# Antibody Fv design against a Paenibacillus HPr domain-containing protein

Target: MKALKITMQTDGFPVLFAKQLSQAAAAYTSEIRIIWEERNIISDVKSILGLMALEVKKGTVLTLTFDGSDEEQAMELEKLFE

Starting Fv, numbered sequentially along each chain: VH: EVQLQQSGAELVRPGSSVKISCKGSGYDFTSSAINWVKQRPGQGLEWIGQILALIDRANYNGKFKGKATLTADKSSSTAYMQLSSLTSEDSAVYFCASGLDFLQLEFFFWGQGTSVTVSS VL: DIVLTQSPASLTVSLGQRATISCRASESLYFGGNNYLHWYQQKPGQPPKLLIYRASNLASGIPARFSGSGSRTDFTLTINPVEADDVATYYCQQSYDYPFTFGGGTKLEIK

All structures and binding effects here were computed, not measured, and may be mistaken.

## CDR-L1 and CDR-H3

Step 1 mutated light-chain F to N at position 31 and G to N at position 32. F31 had rested on the target's G12–F13–P14 loop, and G32 had grazed D11. The pair was predicted to be strongly affinity-reducing and was dropped. No reliable pose emerged, though losing an aromatic ring against P14 was a plausible cause.

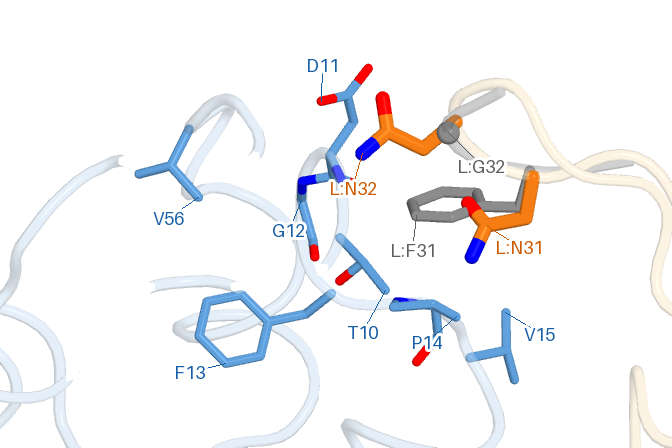
Light-chain F to N at position 31 and G to N at position 32, overlaid on the earlier pose near target D11–P14, with old side chains gray, new ones orange and target residues blue. The close-ups each come from a single predicted structure, whose polar contacts are dashed; the text follows the consensus of the predictions, so the two can differ.

Step 2 changed heavy-chain L to I at position 103 and L to S at position 105. L103 had contacted target Q9 and F17, and L105 had contacted L16. Carrying both, the binder improved in predicted binding and became the working design. I103 kept the same partners, S105 only brushed L16 and Q20, and light-chain Y98 gained Q20. Branched isoleucine may have fitted better, but neither mutation was isolated.

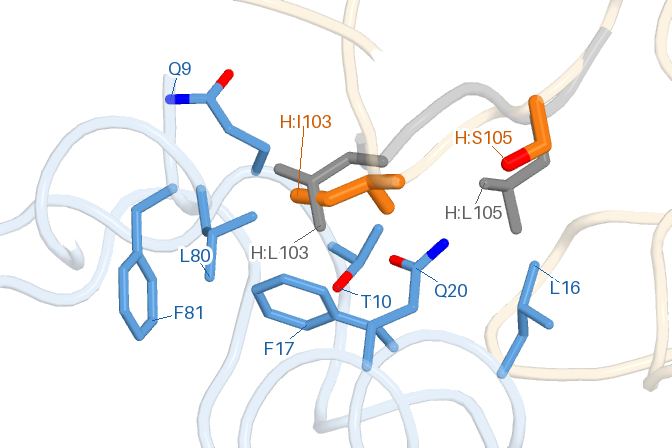
Heavy-chain L to I at position 103 and L to S at position 105, near target Q9, L16, F17 and Q20.

## Around target K79 and D11

Step 3 mutated heavy-chain T to Y at position 30 and Q to M at position 50. T30 had hydrogen-bonded to target K79, and Q50 had lightly touched Q20. The variant was modelled as engaging the target far less strongly than the working design and was discarded. Its pose was too uncertain to read, but replacing small or polar groups facing polar partners may have been costly.

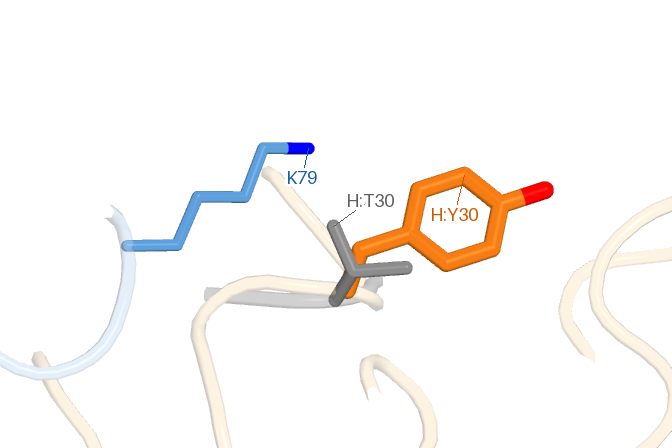
Heavy-chain T to Y at position 30, overlaid on the earlier pose beside target K79.

Step 4 paired heavy-chain T to Y at position 30 with L to R at position 54, where leucine had lain against target E76 and K79. The predicted effect was affinity-reducing, and neither was kept. R54 hydrogen-bonded to the backbone of K79 and E82, but Y30 found no stable partner and heavy-chain D28 lost its salt bridge to K79. Arginine's bonds apparently did not repay those losses.

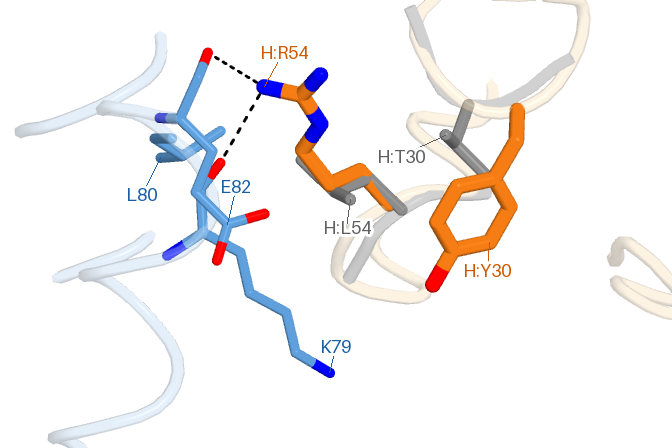
Heavy-chain L to R at position 54 and T to Y at position 30, near target K79, L80 and E82, with the old binder overlaid on the new pose.

Step 5 changed heavy-chain D to F at position 28, the salt-bridge partner of target K79, and light-chain G to A at position 32, beside D11. With these, predicted binding was impaired, and the working design stood. A32 leaned on D11, but F28 made no lasting contact and heavy-chain T30 lost its bond to K79. Giving up a charge pair for an unused ring probably hurt.

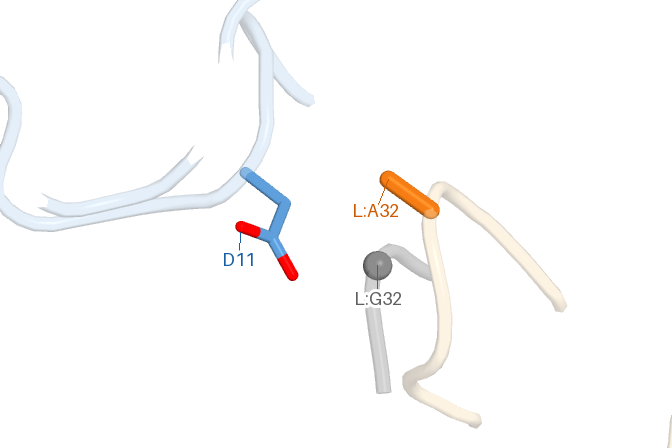
Light-chain G to A at position 32, beside target D11.

## CDR-H2 and the helix at Q23 and A24

Step 6 mutated heavy-chain R to I at position 57, where arginine had only skimmed target Q23 and A27. The variant was predicted to engage the target more strongly and became the working design. I57 settled against Q23 and A24. A compact hydrophobic side chain likely suited alanine's methyl group better than a long, charged one did.

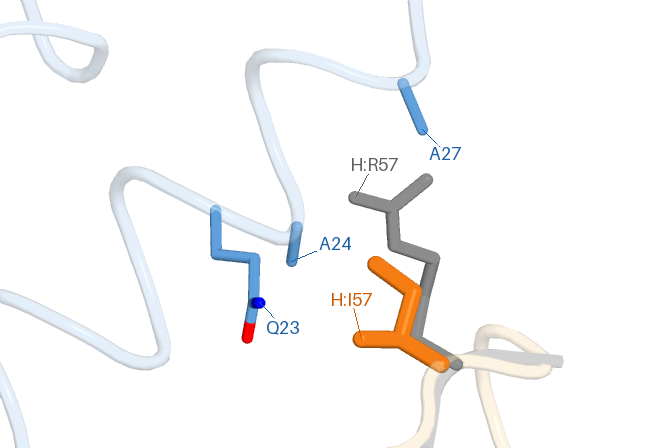
Heavy-chain R to I at position 57, near target Q23, A24 and A27.

Step 7 changed heavy-chain I to R at position 57, on target Q23 and A24, and light-chain G to N at position 32, near D11. The combination was computed to be strongly affinity-reducing and was dropped. N32 hydrogen-bonded to the D11 backbone, but R57 hardly reached Q23, and heavy-chain D28 and T30 both released K79. Undoing the packing from step 6 probably explained part of the decline.

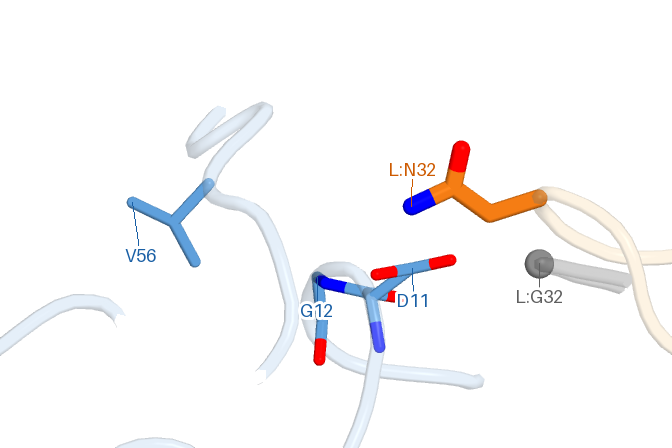
Light-chain G to N at position 32, near target D11, G12 and V56.

Step 8 mutated heavy-chain S to H at position 31 and I to F at position 55. S31 had lacked a steady partner, and I55 had touched target A24. Carrying these, the binder improved in predicted binding, and both entered the working design. H31 hydrogen-bonded to E82, while F55 spread across A24, E76, L77 and L80. That bond and the wider, largely nonpolar contact seemed to outweigh the loss of the heavy-chain D28 and T30 bonds to K79.

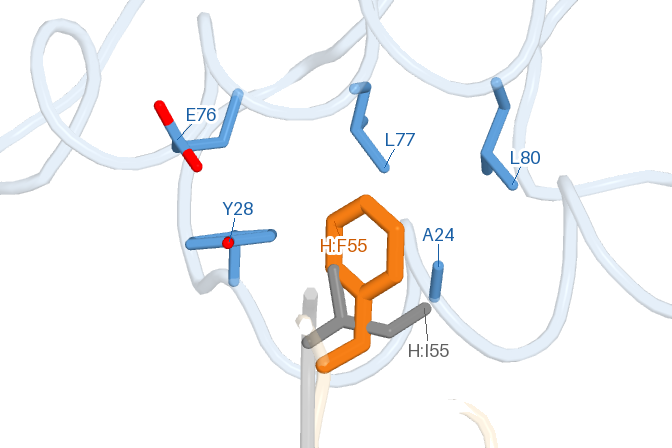
Heavy-chain I to F at position 55, among target A24, Y28, E76, L77 and L80.

Step 9 made heavy-chain F to Y at position 55 and I to Y at position 57. F55 had covered target A24, E76, L77 and L80, and I57 had met Q23 and A24. The variant was expected to bind far less strongly than the working design and was set aside. Y55 gained Y28 but left E76 and L80, Y57 kept only Q23, and heavy-chain H31 lost its bond to E82. The added bulk and hydroxyls may have fitted poorly on this nonpolar patch.

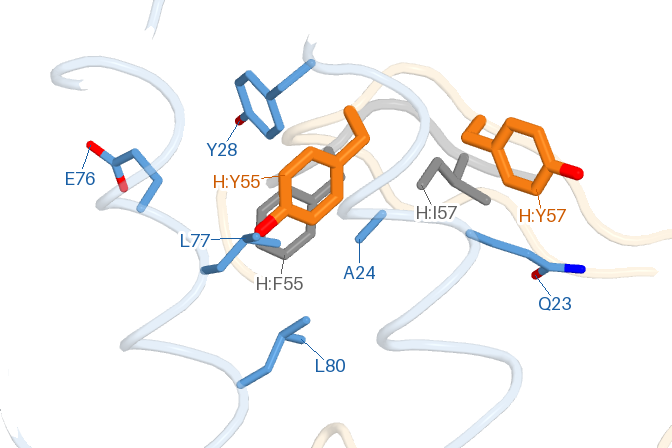
Heavy-chain F to Y at position 55 and I to Y at position 57, near target Q23, A24, Y28, L77 and L80.

## The light-chain loops and neighbouring heavy-chain contacts

Step 10 mutated light-chain F to W at position 31, on target G12–P14, and G to R at position 32, next to D11. The pair was predicted to be affinity-reducing and was not retained. W31 traded G12 for M52, R32 reached E55 and the L54 backbone, and heavy-chain Q50 lost a hydrogen bond to Q20. The larger side chains may have nudged the binder out of position.

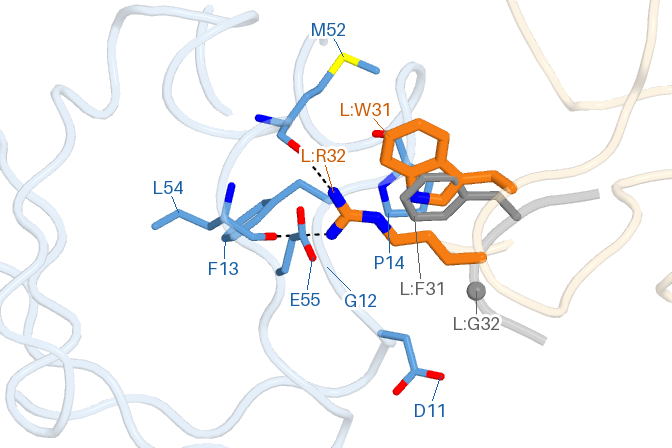
Light-chain F to W at position 31 and G to R at position 32, near target D11–P14, M52, L54 and E55.

Step 11 changed heavy-chain N to P at position 59 and light-chain Y to R at position 96. N59 had hydrogen-bonded to target Q23, and Y96 had rested on V15. With both, modelled binding was severely impaired, and the working design stayed. The complex could not be placed with confidence. Proline lacked asparagine's hydrogen-bonding amide and arginine put charge beside valine, so either could have been responsible.

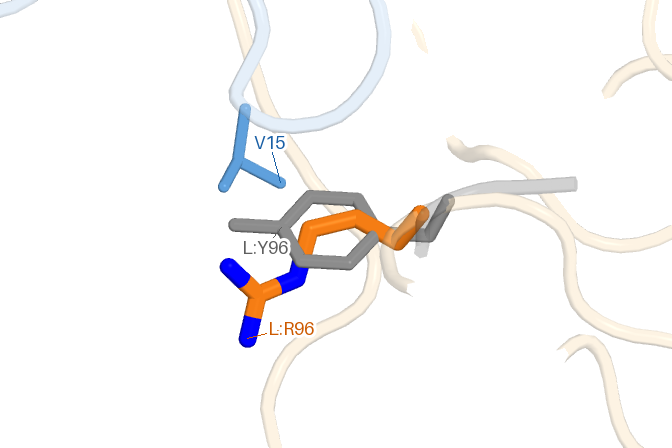
Light-chain Y to R at position 96, beside target V15.

Step 12 mutated heavy-chain F to L at position 55, on the target's A24, E76, L77 and L80, and F to W at position 102, on L80. The variant was predicted to engage the target much less strongly and was discarded. W102 added F17 and Q20, but L55 held only L80, and heavy-chain N59 lost its bond to Q23. Leucine was probably too small to span the patch, though tryptophan may also have disturbed its neighbours.

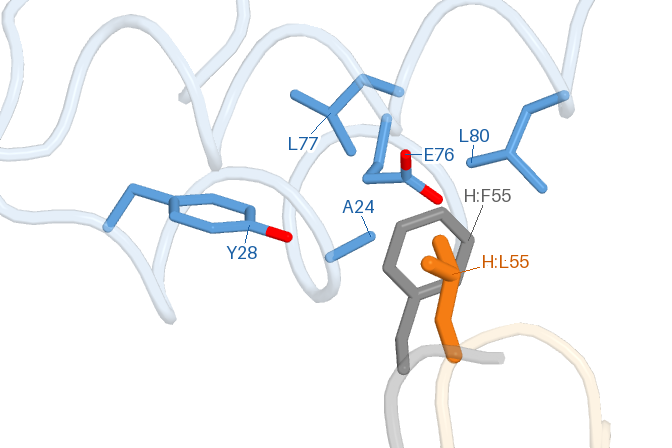
Heavy-chain F to L at position 55, among target A24, E76, L77 and L80.

Step 13 changed heavy-chain S to L at position 105, where serine had grazed target L16 and Q20. The mutation was computed to be affinity-enhancing and joined the working design. L105 touched those residues just as lightly, so local contacts did not explain the gain. Elsewhere, heavy-chain H31 shifted to bond with the backbone of K79 and E82. This return to leucine hinted that I103 had driven step 2, although the background had since changed.

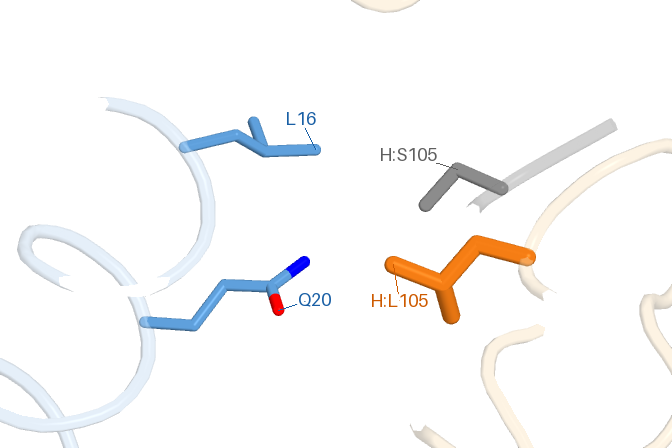
Heavy-chain S to L at position 105, near target L16 and Q20.

## The target's C-terminal end

Step 14 mutated heavy-chain H to S at position 31. Histidine had lain against target K79 and E82 and hydrogen-bonded to their backbone. Carrying serine, the binder was impaired in predicted binding, so H31 stayed. S31 scarcely reached K79, and heavy-chain residues 101–103 lost E82, although D28 regained its salt bridge. Histidine's longer reach seemed to help hold the target's terminus against CDR-H3.

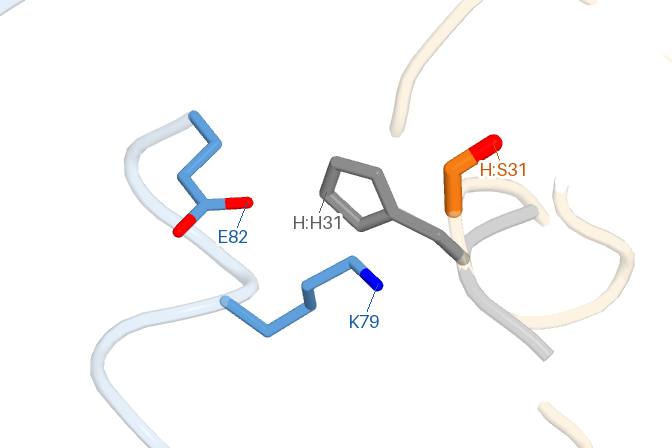
Heavy-chain H to S at position 31, near target K79 and E82.

Step 15 made heavy-chain L to I at position 52, on target Q20, and L to I at position 54, on E76 and K79. The variant was modelled as binding far less strongly than the working design and was dropped. I52 only brushed Q20, I54 kept just E76, and heavy-chain H31 lost its backbone bonds. Branching nearer the main chain probably cost the reach that leucine had provided.

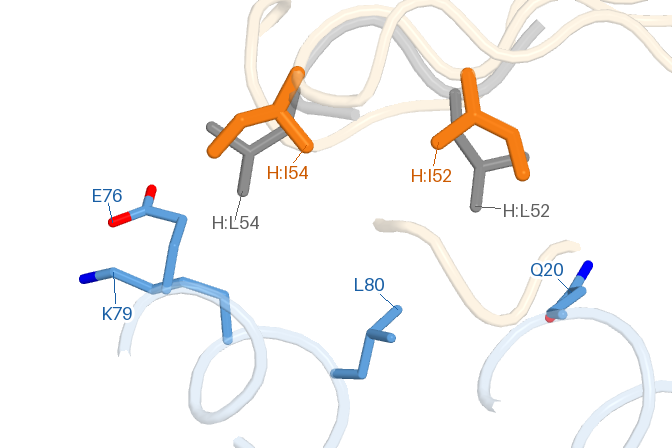
Heavy-chain L to I at positions 52 and 54, near target Q20, E76, K79 and L80.

## The interface as a whole

The best design came from step 13. It differed from the start by heavy-chain H31, F55, I57 and I103, and was predicted to bind far better, with a confidently modelled interface.

Final Fv: VH: EVQLQQSGAELVRPGSSVKISCKGSGYDFTHSAINWVKQRPGQGLEWIGQILALFDIANYNGKFKGKATLTADKSSSTAYMQLSSLTSEDSAVYFCASGLDFIQLEFFFWGQGTSVTVSS VL: DIVLTQSPASLTVSLGQRATISCRASESLYFGGNNYLHWYQQKPGQPPKLLIYRASNLASGIPARFSGSGSRTDFTLTINPVEADDVATYYCQQSYDYPFTFGGGTKLEIK

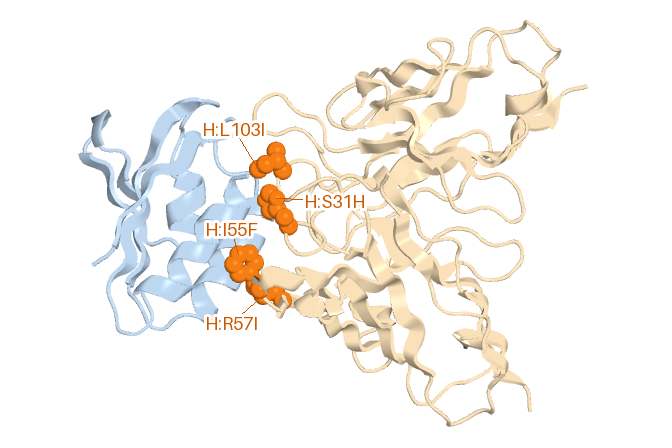
The final complex, with the target pale blue, the binder pale orange and side chains that differ from the start as orange spheres.

The predictions favored hydrophobic cover of the target's helices: heavy-chain F55 across A24, L77 and L80, compact I57 on Q23 and A24, and leucines at 52 and 54. At the target's C-terminus they favored heavy-chain H31 bonding to the backbone, with F102 and I103 alongside, even without the D28 salt bridge. Leucine was preferred to serine at heavy-chain 105. Single mutations supported the choices at heavy-chain 31, 57 and 105, while evidence elsewhere came from pairs or modelled contacts.

The favored design also kept polar heavy-chain Q50 and N59 facing target Q20 and Q23, and light-chain D97 paired with K19. Light-chain aromatics F31, Y36, Y96, Y98 and F100 covered P14, V15 and L16. The predictions argued against arginine at heavy-chain 57 and, less directly, against tyrosine or leucine at heavy-chain 55 and anything larger than glycine at light-chain 32, even where the replacement made new contacts.